# Designing an antibody Fv against LIN-7 homolog B

Target, LIN-7 homolog B: GSSGSSGVVELPKTDEGLGFNIMGGKEQNSPIYISRVIPGGVADRHGGLKRGDQLLSVNGVSVEGEQHEKAVELLKAAQGSVKLVVRSGPSSG

Starting Fv, numbered sequentially along each chain: VH: QVQLQESGPGLVKPSQTLSLTCSFSGFSIDTLYYLLGWIRQPSGKGLEWLAHIGRRDKTDYNPSLKSRLTISKDTSKNQVSLKITSVTAADTAVYFCARLDTFLVGFDDWGQGTLVTVSS VL: DIQMTQSTSSLSASVGDRVTITCRASQDIEKYLSWYQQKPGKAVKLLIYYALTLHSGVPSRFSGSGSGTDYTLTISSLQQEDFATYFCLQGDELPATFGQGTKLEIK

Structure prediction before any mutation:
Amino acid sequence: GSSGSSGVVELPKTDEGLGFNIMGGKEQNSPIYISRVIPGGVADRHGGLKRGDQLLSVNGVSVEGEQHEKAVELLKAAQGSVKLVVRSGPSSG
Amino acid sequence: QVQLQESGPGLVKPSQTLSLTCSFSGFSIDTLYYLLGWIRQPSGKGLEWLAHIGRRDKTDYNPSLKSRLTISKDTSKNQVSLKITSVTAADTAVYFCARLDTFLVGFDDWGQGTLVTVSS
Amino acid sequence: DIQMTQSTSSLSASVGDRVTITCRASQDIEKYLSWYQQKPGKAVKLLIYYALTLHSGVPSRFSGSGSGTDYTLTISSLQQEDFATYFCLQGDELPATFGQGTKLEIK
């Protein structure tokens, strides 16, 4: 299959949170990636975001090559909704 | 900037209710990002998570103690309180409040703790 | 409940030593592990979260590693201020549970 395809996922910021966790970052010699999609949470219900996807940007701001904390700051700062650009990870490592 | 301070009775008699207050500043628990939790440490022993509370009174309790615990907040005063009913000597510990950052999945700021002794 | 085991309760070392402290979970915790430093009379300090990520303001001599059930905290060159008790916490599922702690003492 084609690897590295990107997609756009737009999630509402509600009282339930966004329903996913991220790991990785520059300090870990790793891309920032979706480490968990919480079952039944906002991201799970909306679809389009999968464990292992690389996070490329948050609301138009690139997180490629950035520290983990930068991505966290952008997610915390988002209001109303958050638009994520992600790249699918390889399905079999 | 971020400050947390525990306040408690010091000494409580067995069978009574232990009440603790955490006063905090520099952040809000009316956001999705932070919860405030209680953790205790009996003398010479490890740490035990008790409860945490966040936005819209979302609460979680340690199930081993759930029947005796009540956590509550007063957002206007930036305070969180914990009550433990029917205390025994086993409840003697240093009690900490700590901020849980939900993005880090970790307690990134802690108070200095307050000792509570349960004794006749 | 997930049990977290730190098999070494105390460890003696000298300034300049490389020190490792281990933490084992009773099941896979998917790197939802954090490390803390506790000194008498001081607030507990977060060192590492997500098993590998150094918390802001923590000296670079601290590092974390591991996955699955086995995790380590490493201090690459021990300093005088590093003598403390260190413990791990799993945040994979509730109740959050801590290791018993490893006290690092001056030799």

All structures and outcomes described here came from model predictions, not experiments.

## Contacts with target Q28, H68, K76 and M23

The first round tested light L52->F, in CDR-L2. The bottom line was poorer predicted binding than for the starting design, which remained the baseline. Leucine had packed against Q28 in a target loop, whereas the phenylalanine variant could not be placed reliably. The larger, more rigid ring may have fitted poorly there.

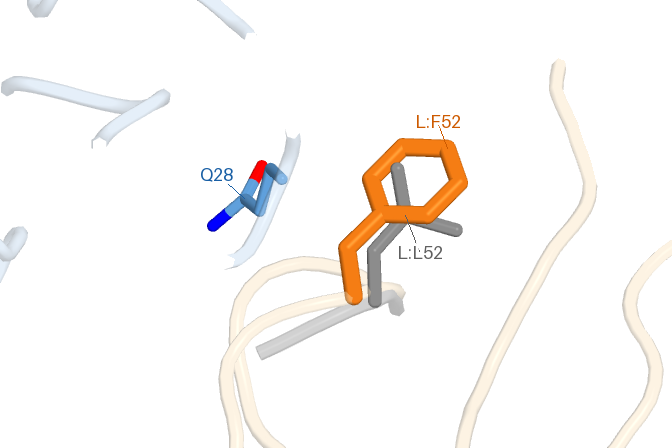
Light L52->F beside target Q28, with the old side chain gray, the new one orange and the target blue, as in all close-ups. Only one of the repeated predictions is pictured each time, with dashes for its possible hydrogen bonds; the text follows the consensus of the predictions, so the two can differ.

The outcome of light Y49->H, a framework mutation, was a large predicted loss of binding. Tyrosine had packed against H68 on the target helix, and with histidine no dependable arrangement emerged. A smaller, more polar ring was probably a poor substitute for that packing surface.

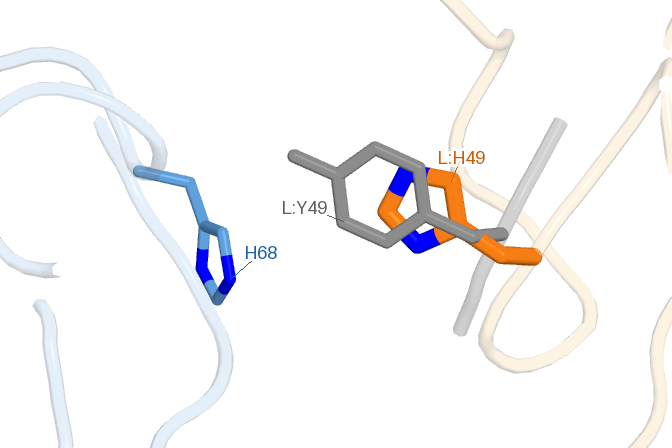
Light Y49->H near target H68.

The heavy Y34->W variant, altered in CDR-H1, was expected to bind much more weakly than the baseline. Tyrosine had only grazed target K76, yet tryptophan left the placement of the Fv uncertain. So small a contact did not explain the loss, though the bulkier ring might have disturbed the neighbouring loops.

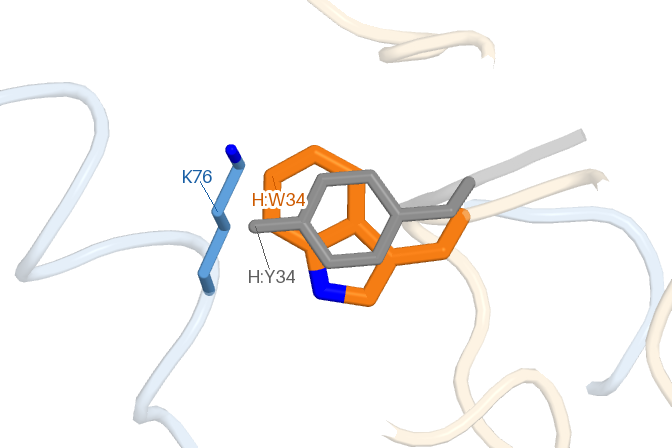
Heavy Y34->W near target K76.

For light K31->L, in CDR-L1, the bottom line was greatly improved predicted binding, and this variant became the baseline. Both side chains packed against M23 on a target strand, so the partner did not change. Leucine plausibly suited the nonpolar methionine better, since it carried no charge that had to be kept hydrated.

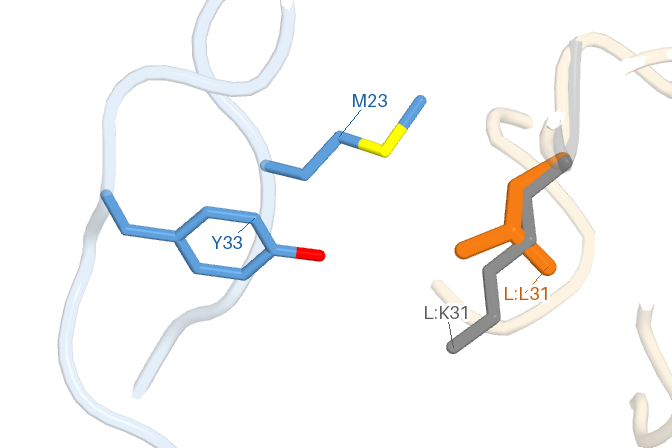
Light K31->L with target M23 and Y33.

## Heavy CDR-H3, CDR-H2 and the light-chain loops

The next round paired heavy F103->Q, in CDR-H3, with light L54->R, in CDR-L2. The outcome was a predicted loss of binding, so neither was kept. Phenylalanine had covered V72, L75 and K76 on the target helix, while glutamine lost L75. Light L54 had brushed target E27, and arginine added only a marginal contact with target E69. Reduced hydrophobic packing was a likely cause, but the pair did not separate the two effects.

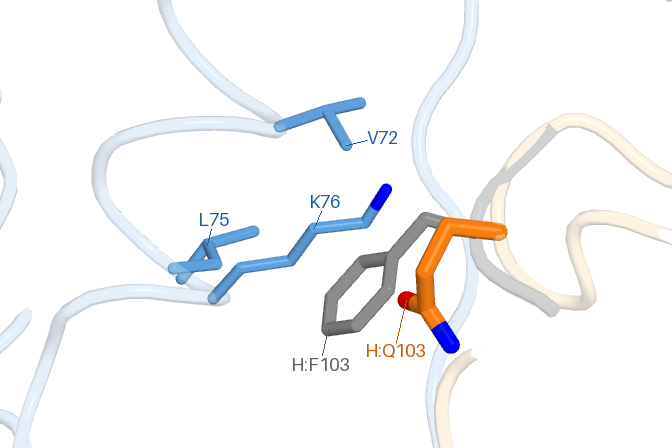
Heavy F103->Q with target V72, L75 and K76.

A variant combining heavy R56->Y, in CDR-H2, with light L31->R was expected to bind far more weakly than the baseline. Heavy R56 had packed against and formed a salt bridge with D15 in a target loop, and light L31 had rested on target M23. The double mutant gave no trustworthy complex. It removed one charge pair and returned a positive charge to the methionine's side, and either could have hurt.

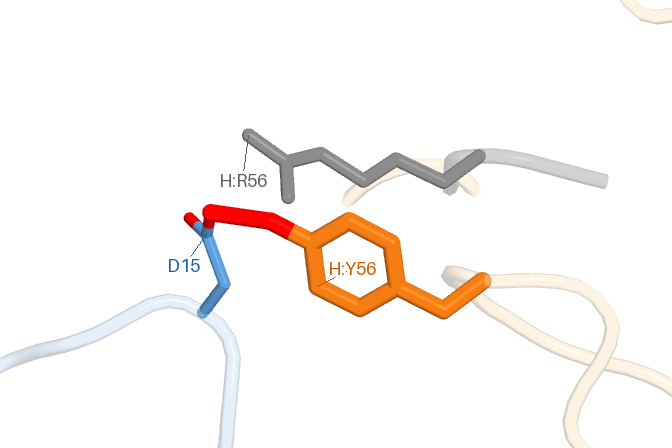
Heavy R56->Y near target D15.

The bottom line on heavy F103->W was improved predicted binding, making it the new baseline. Tryptophan kept the contacts with target V72, L75 and K76 and also reached target L18, F20 and I22. Its larger ring apparently filled more of the hydrophobic space between the helix and the neighbouring loop and strand.

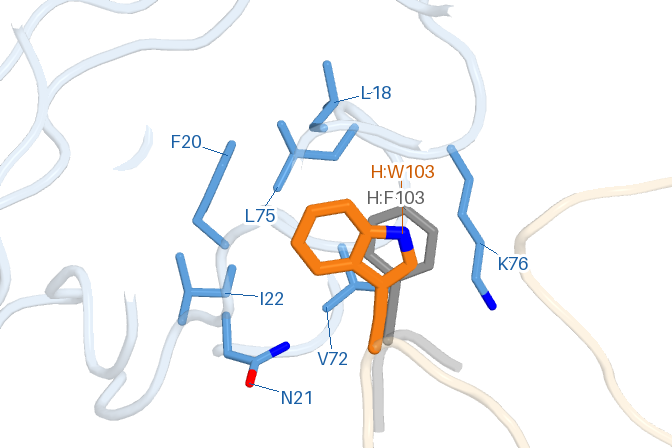
Heavy F103->W among target L18, F20, N21, I22, V72, L75 and K76.

The outcome of heavy R55->Q, in CDR-H2, was a loss of modelled binding. Arginine had formed a salt bridge with target D15, which glutamine scarcely reached. The shorter, neutral side chain evidently could not replace that charge pair.

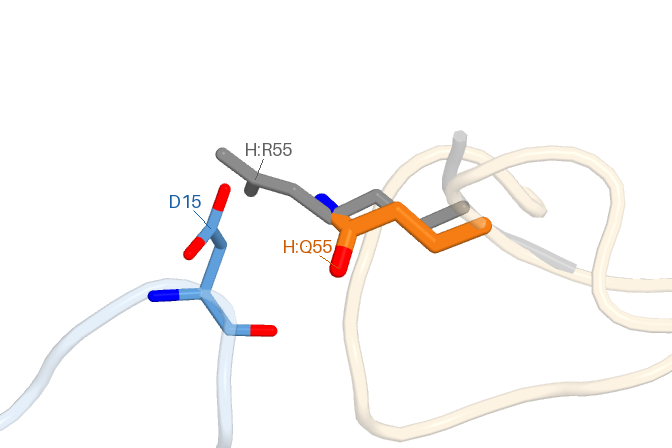
Heavy R55->Q near target D15.

## Heavy CDR-H1, light CDR-L1 and light CDR-L2

The variant carrying heavy L32->I, in CDR-H1, and light L52->E was predicted to bind much more weakly than the baseline. Isoleucine kept leucine's packing on target D15 and added target G17, but glutamate gave up most of the contact with target Q28. Elsewhere, the salt bridge from light E30 to target R36 disappeared, as did hydrogen bonds from light Y49 to target H68 and from the light S56 backbone to target E69. This suggested that the light chain had shifted, although neither mutation could be singled out.

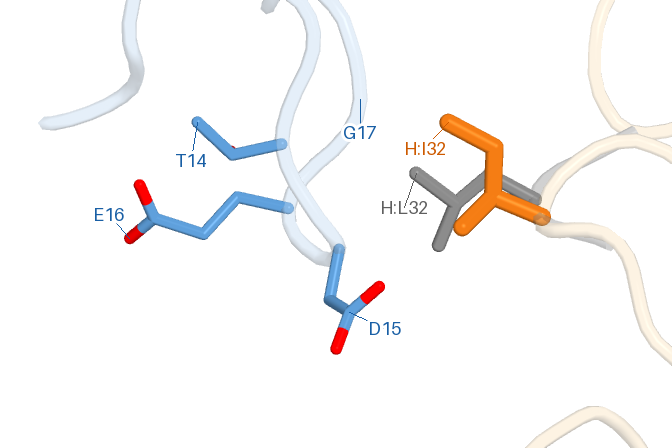
Heavy L32->I with target T14, D15, E16 and G17.

For light E30->W, in CDR-L1, the bottom line was much poorer predicted binding. Glutamate had formed salt bridges with target R36 and R51, whereas tryptophan merely packed on R51. These arginines seemed to need an opposite charge more than a large surface.

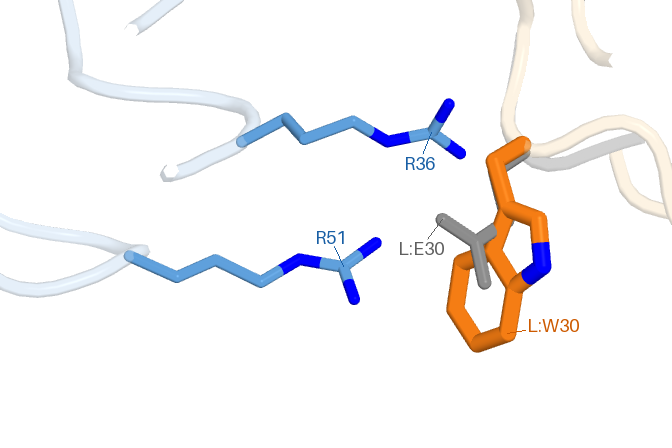
Light E30->W with target R36 and R51.

The outcome of light T53->S, in CDR-L2, was a predicted loss of binding. Serine preserved the hydrogen bond to target Q28 but lost threonine's packing on target E27 and H68. The two differ by one methyl group, so that small nonpolar surface appeared to matter.

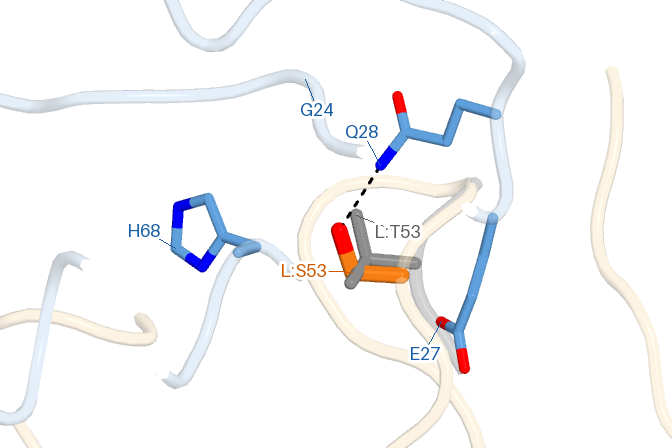
Light T53->S with target G24, E27, Q28 and H68.

The light L54->Q variant was expected to bind on par with the baseline and was not adopted. Leucine and glutamine both only skimmed target E27, which probably left little for a change of polarity to affect.

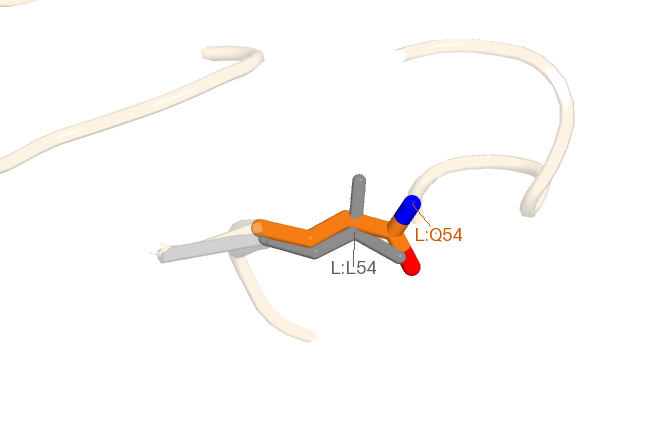
Light L54->Q, with no target residue close enough to be drawn.

## The target helix and the loop around D15

Heavy Y33->D, in CDR-H1, was tested together with light H55->K, in CDR-L2. The bottom line was improved predicted binding, and both entered the baseline. Tyrosine had packed on target K13 and K76, hydrogen bonding to K13 and to the K76 backbone, while aspartate kept only the K76 packing. Histidine had hardly met target E69, but lysine packed against it and formed a salt bridge.

Elsewhere, light S56 gained a hydrogen bond to target E69 and heavy L32 reached target E16, while heavy W103 lost target I22. The new salt bridge, and an acid placed near target lysines, could both have helped, but neither mutation was tested alone.

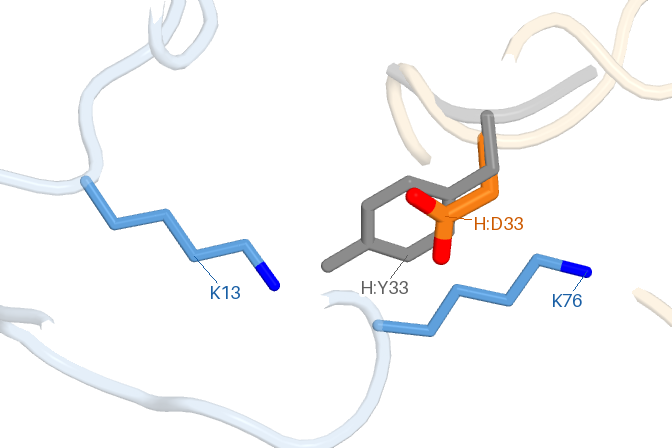
Heavy Y33->D with target K13 and K76.

The outcome of heavy D101->N, in CDR-H3, was a loss of computed binding. Aspartate had formed a salt bridge with target K76, whereas the similarly sized but neutral asparagine held no stable contact. Heavy L32, W103 and L104 also lost their packing on target E16, L18 and V72, respectively. The charge pair may therefore have helped seat the surrounding loops.

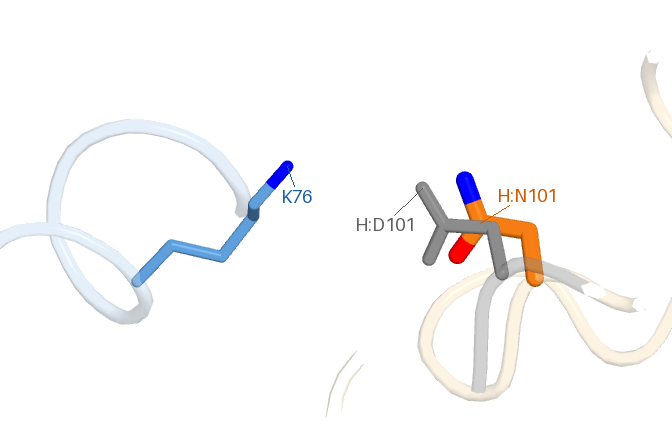
Heavy D101->N near target K76.

The light L54->S variant was predicted to bind about as well as the baseline, which stayed unchanged. Like leucine, serine lay at the fringe of target E27 and E69. Together with the glutamine result, this suggested a position tolerant of neutral polar side chains.

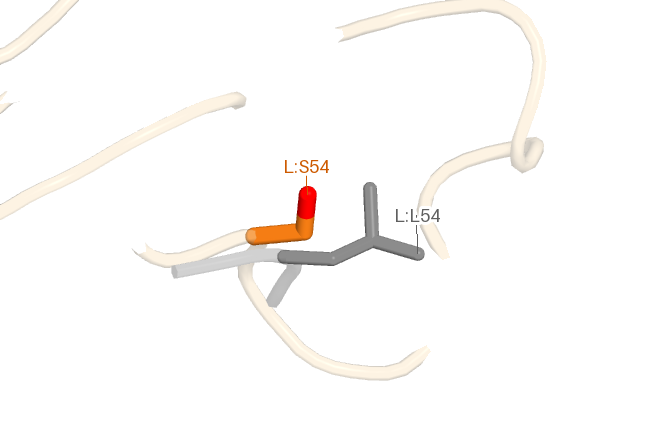
Light L54->S, with no target residue near enough to be shown.

The bottom line on light Y49->Q was far poorer predicted binding. In this baseline, tyrosine both packed on and hydrogen bonded to target H68, and the glutamine variant had no well-defined placement. Since histidine had fared similarly, the site seemed to need tyrosine's full ring and perhaps its hydroxyl, beyond a mere ability to hydrogen bond.

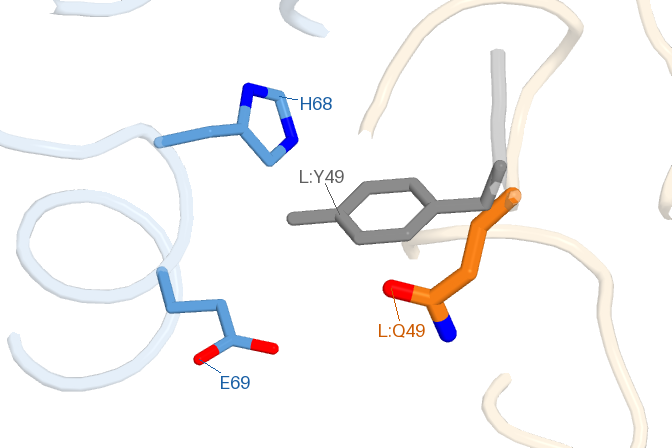
Light Y49->Q with target H68 and E69.

The outcome of heavy R56->N was no real change in predicted binding, and it was not carried forward. A hydrogen bond to target D15 replaced the salt bridge, and heavy L32 lost its packing on target E16. With heavy R55 still present, a neutral polar partner was apparently enough here.

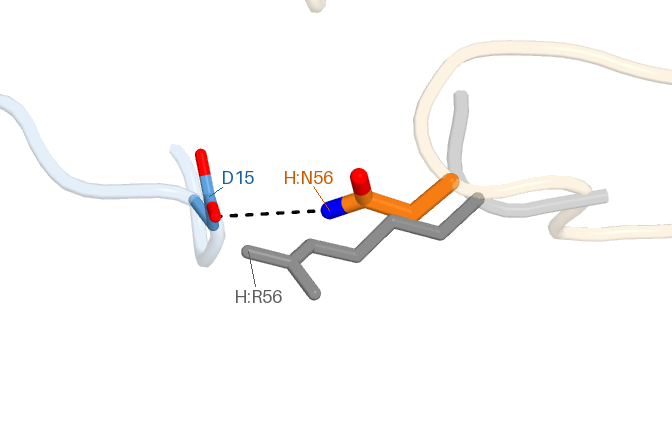
Heavy R56->N near target D15.

## The whole interface

The best design carried heavy Y33->D, heavy F103->W, light K31->L and light H55->K. It had a confidently modelled interface and was predicted to bind far better than the starting Fv.

Final sequence: VH: QVQLQESGPGLVKPSQTLSLTCSFSGFSIDTLDYLLGWIRQPSGKGLEWLAHIGRRDKTDYNPSLKSRLTISKDTSKNQVSLKITSVTAADTAVYFCARLDTWLVGFDDWGQGTLVTVSS VL: DIQMTQSTSSLSASVGDRVTITCRASQDIELYLSWYQQKPGKAVKLLIYYALTLKSGVPSRFSGSGSGTDYTLTISSLQQEDFATYFCLQGDELPATFGQGTKLEIK

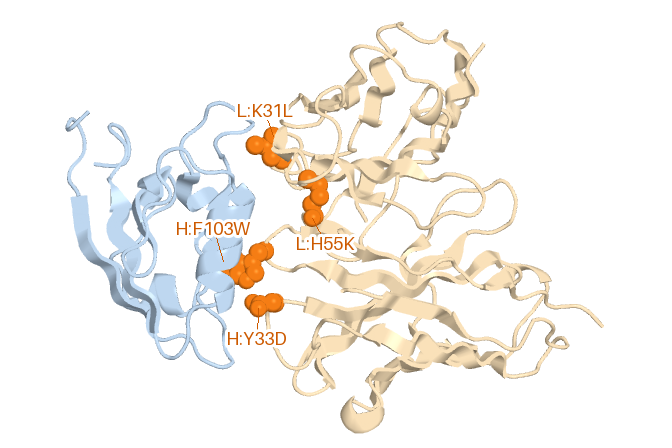
The whole final complex, with the target pale blue, the binder pale orange and side chains that differ from the start as orange spheres.

The predictions favored nonpolar surface at two sites: tryptophan at heavy 103, against target L18, V72, L75 and K76, and leucine at light 31, against target M23. Around target E27, Q28 and H68, they favored keeping light Y49, L52 and T53. Light Y32 and Y50 also packed on target M23, and light D92 paired with target R36, but these were never varied.

Charged target residues were best met by opposite charges, with heavy D101 facing target K76, heavy R55 facing target D15 and light E30 facing target R36. Light K55, facing target E69, fitted this pattern, although its predicted benefit could not be separated from that of heavy D33. Heavy 56 tolerated asparagine, and light 54 tolerated glutamine or serine.

The changes to avoid, according to the predictions, were removing the charge at heavy 55, heavy 101 or light 30, placing a positive charge at light 31, trimming light Y49 or T53, and introducing bulkier rings at heavy 34 or light 52.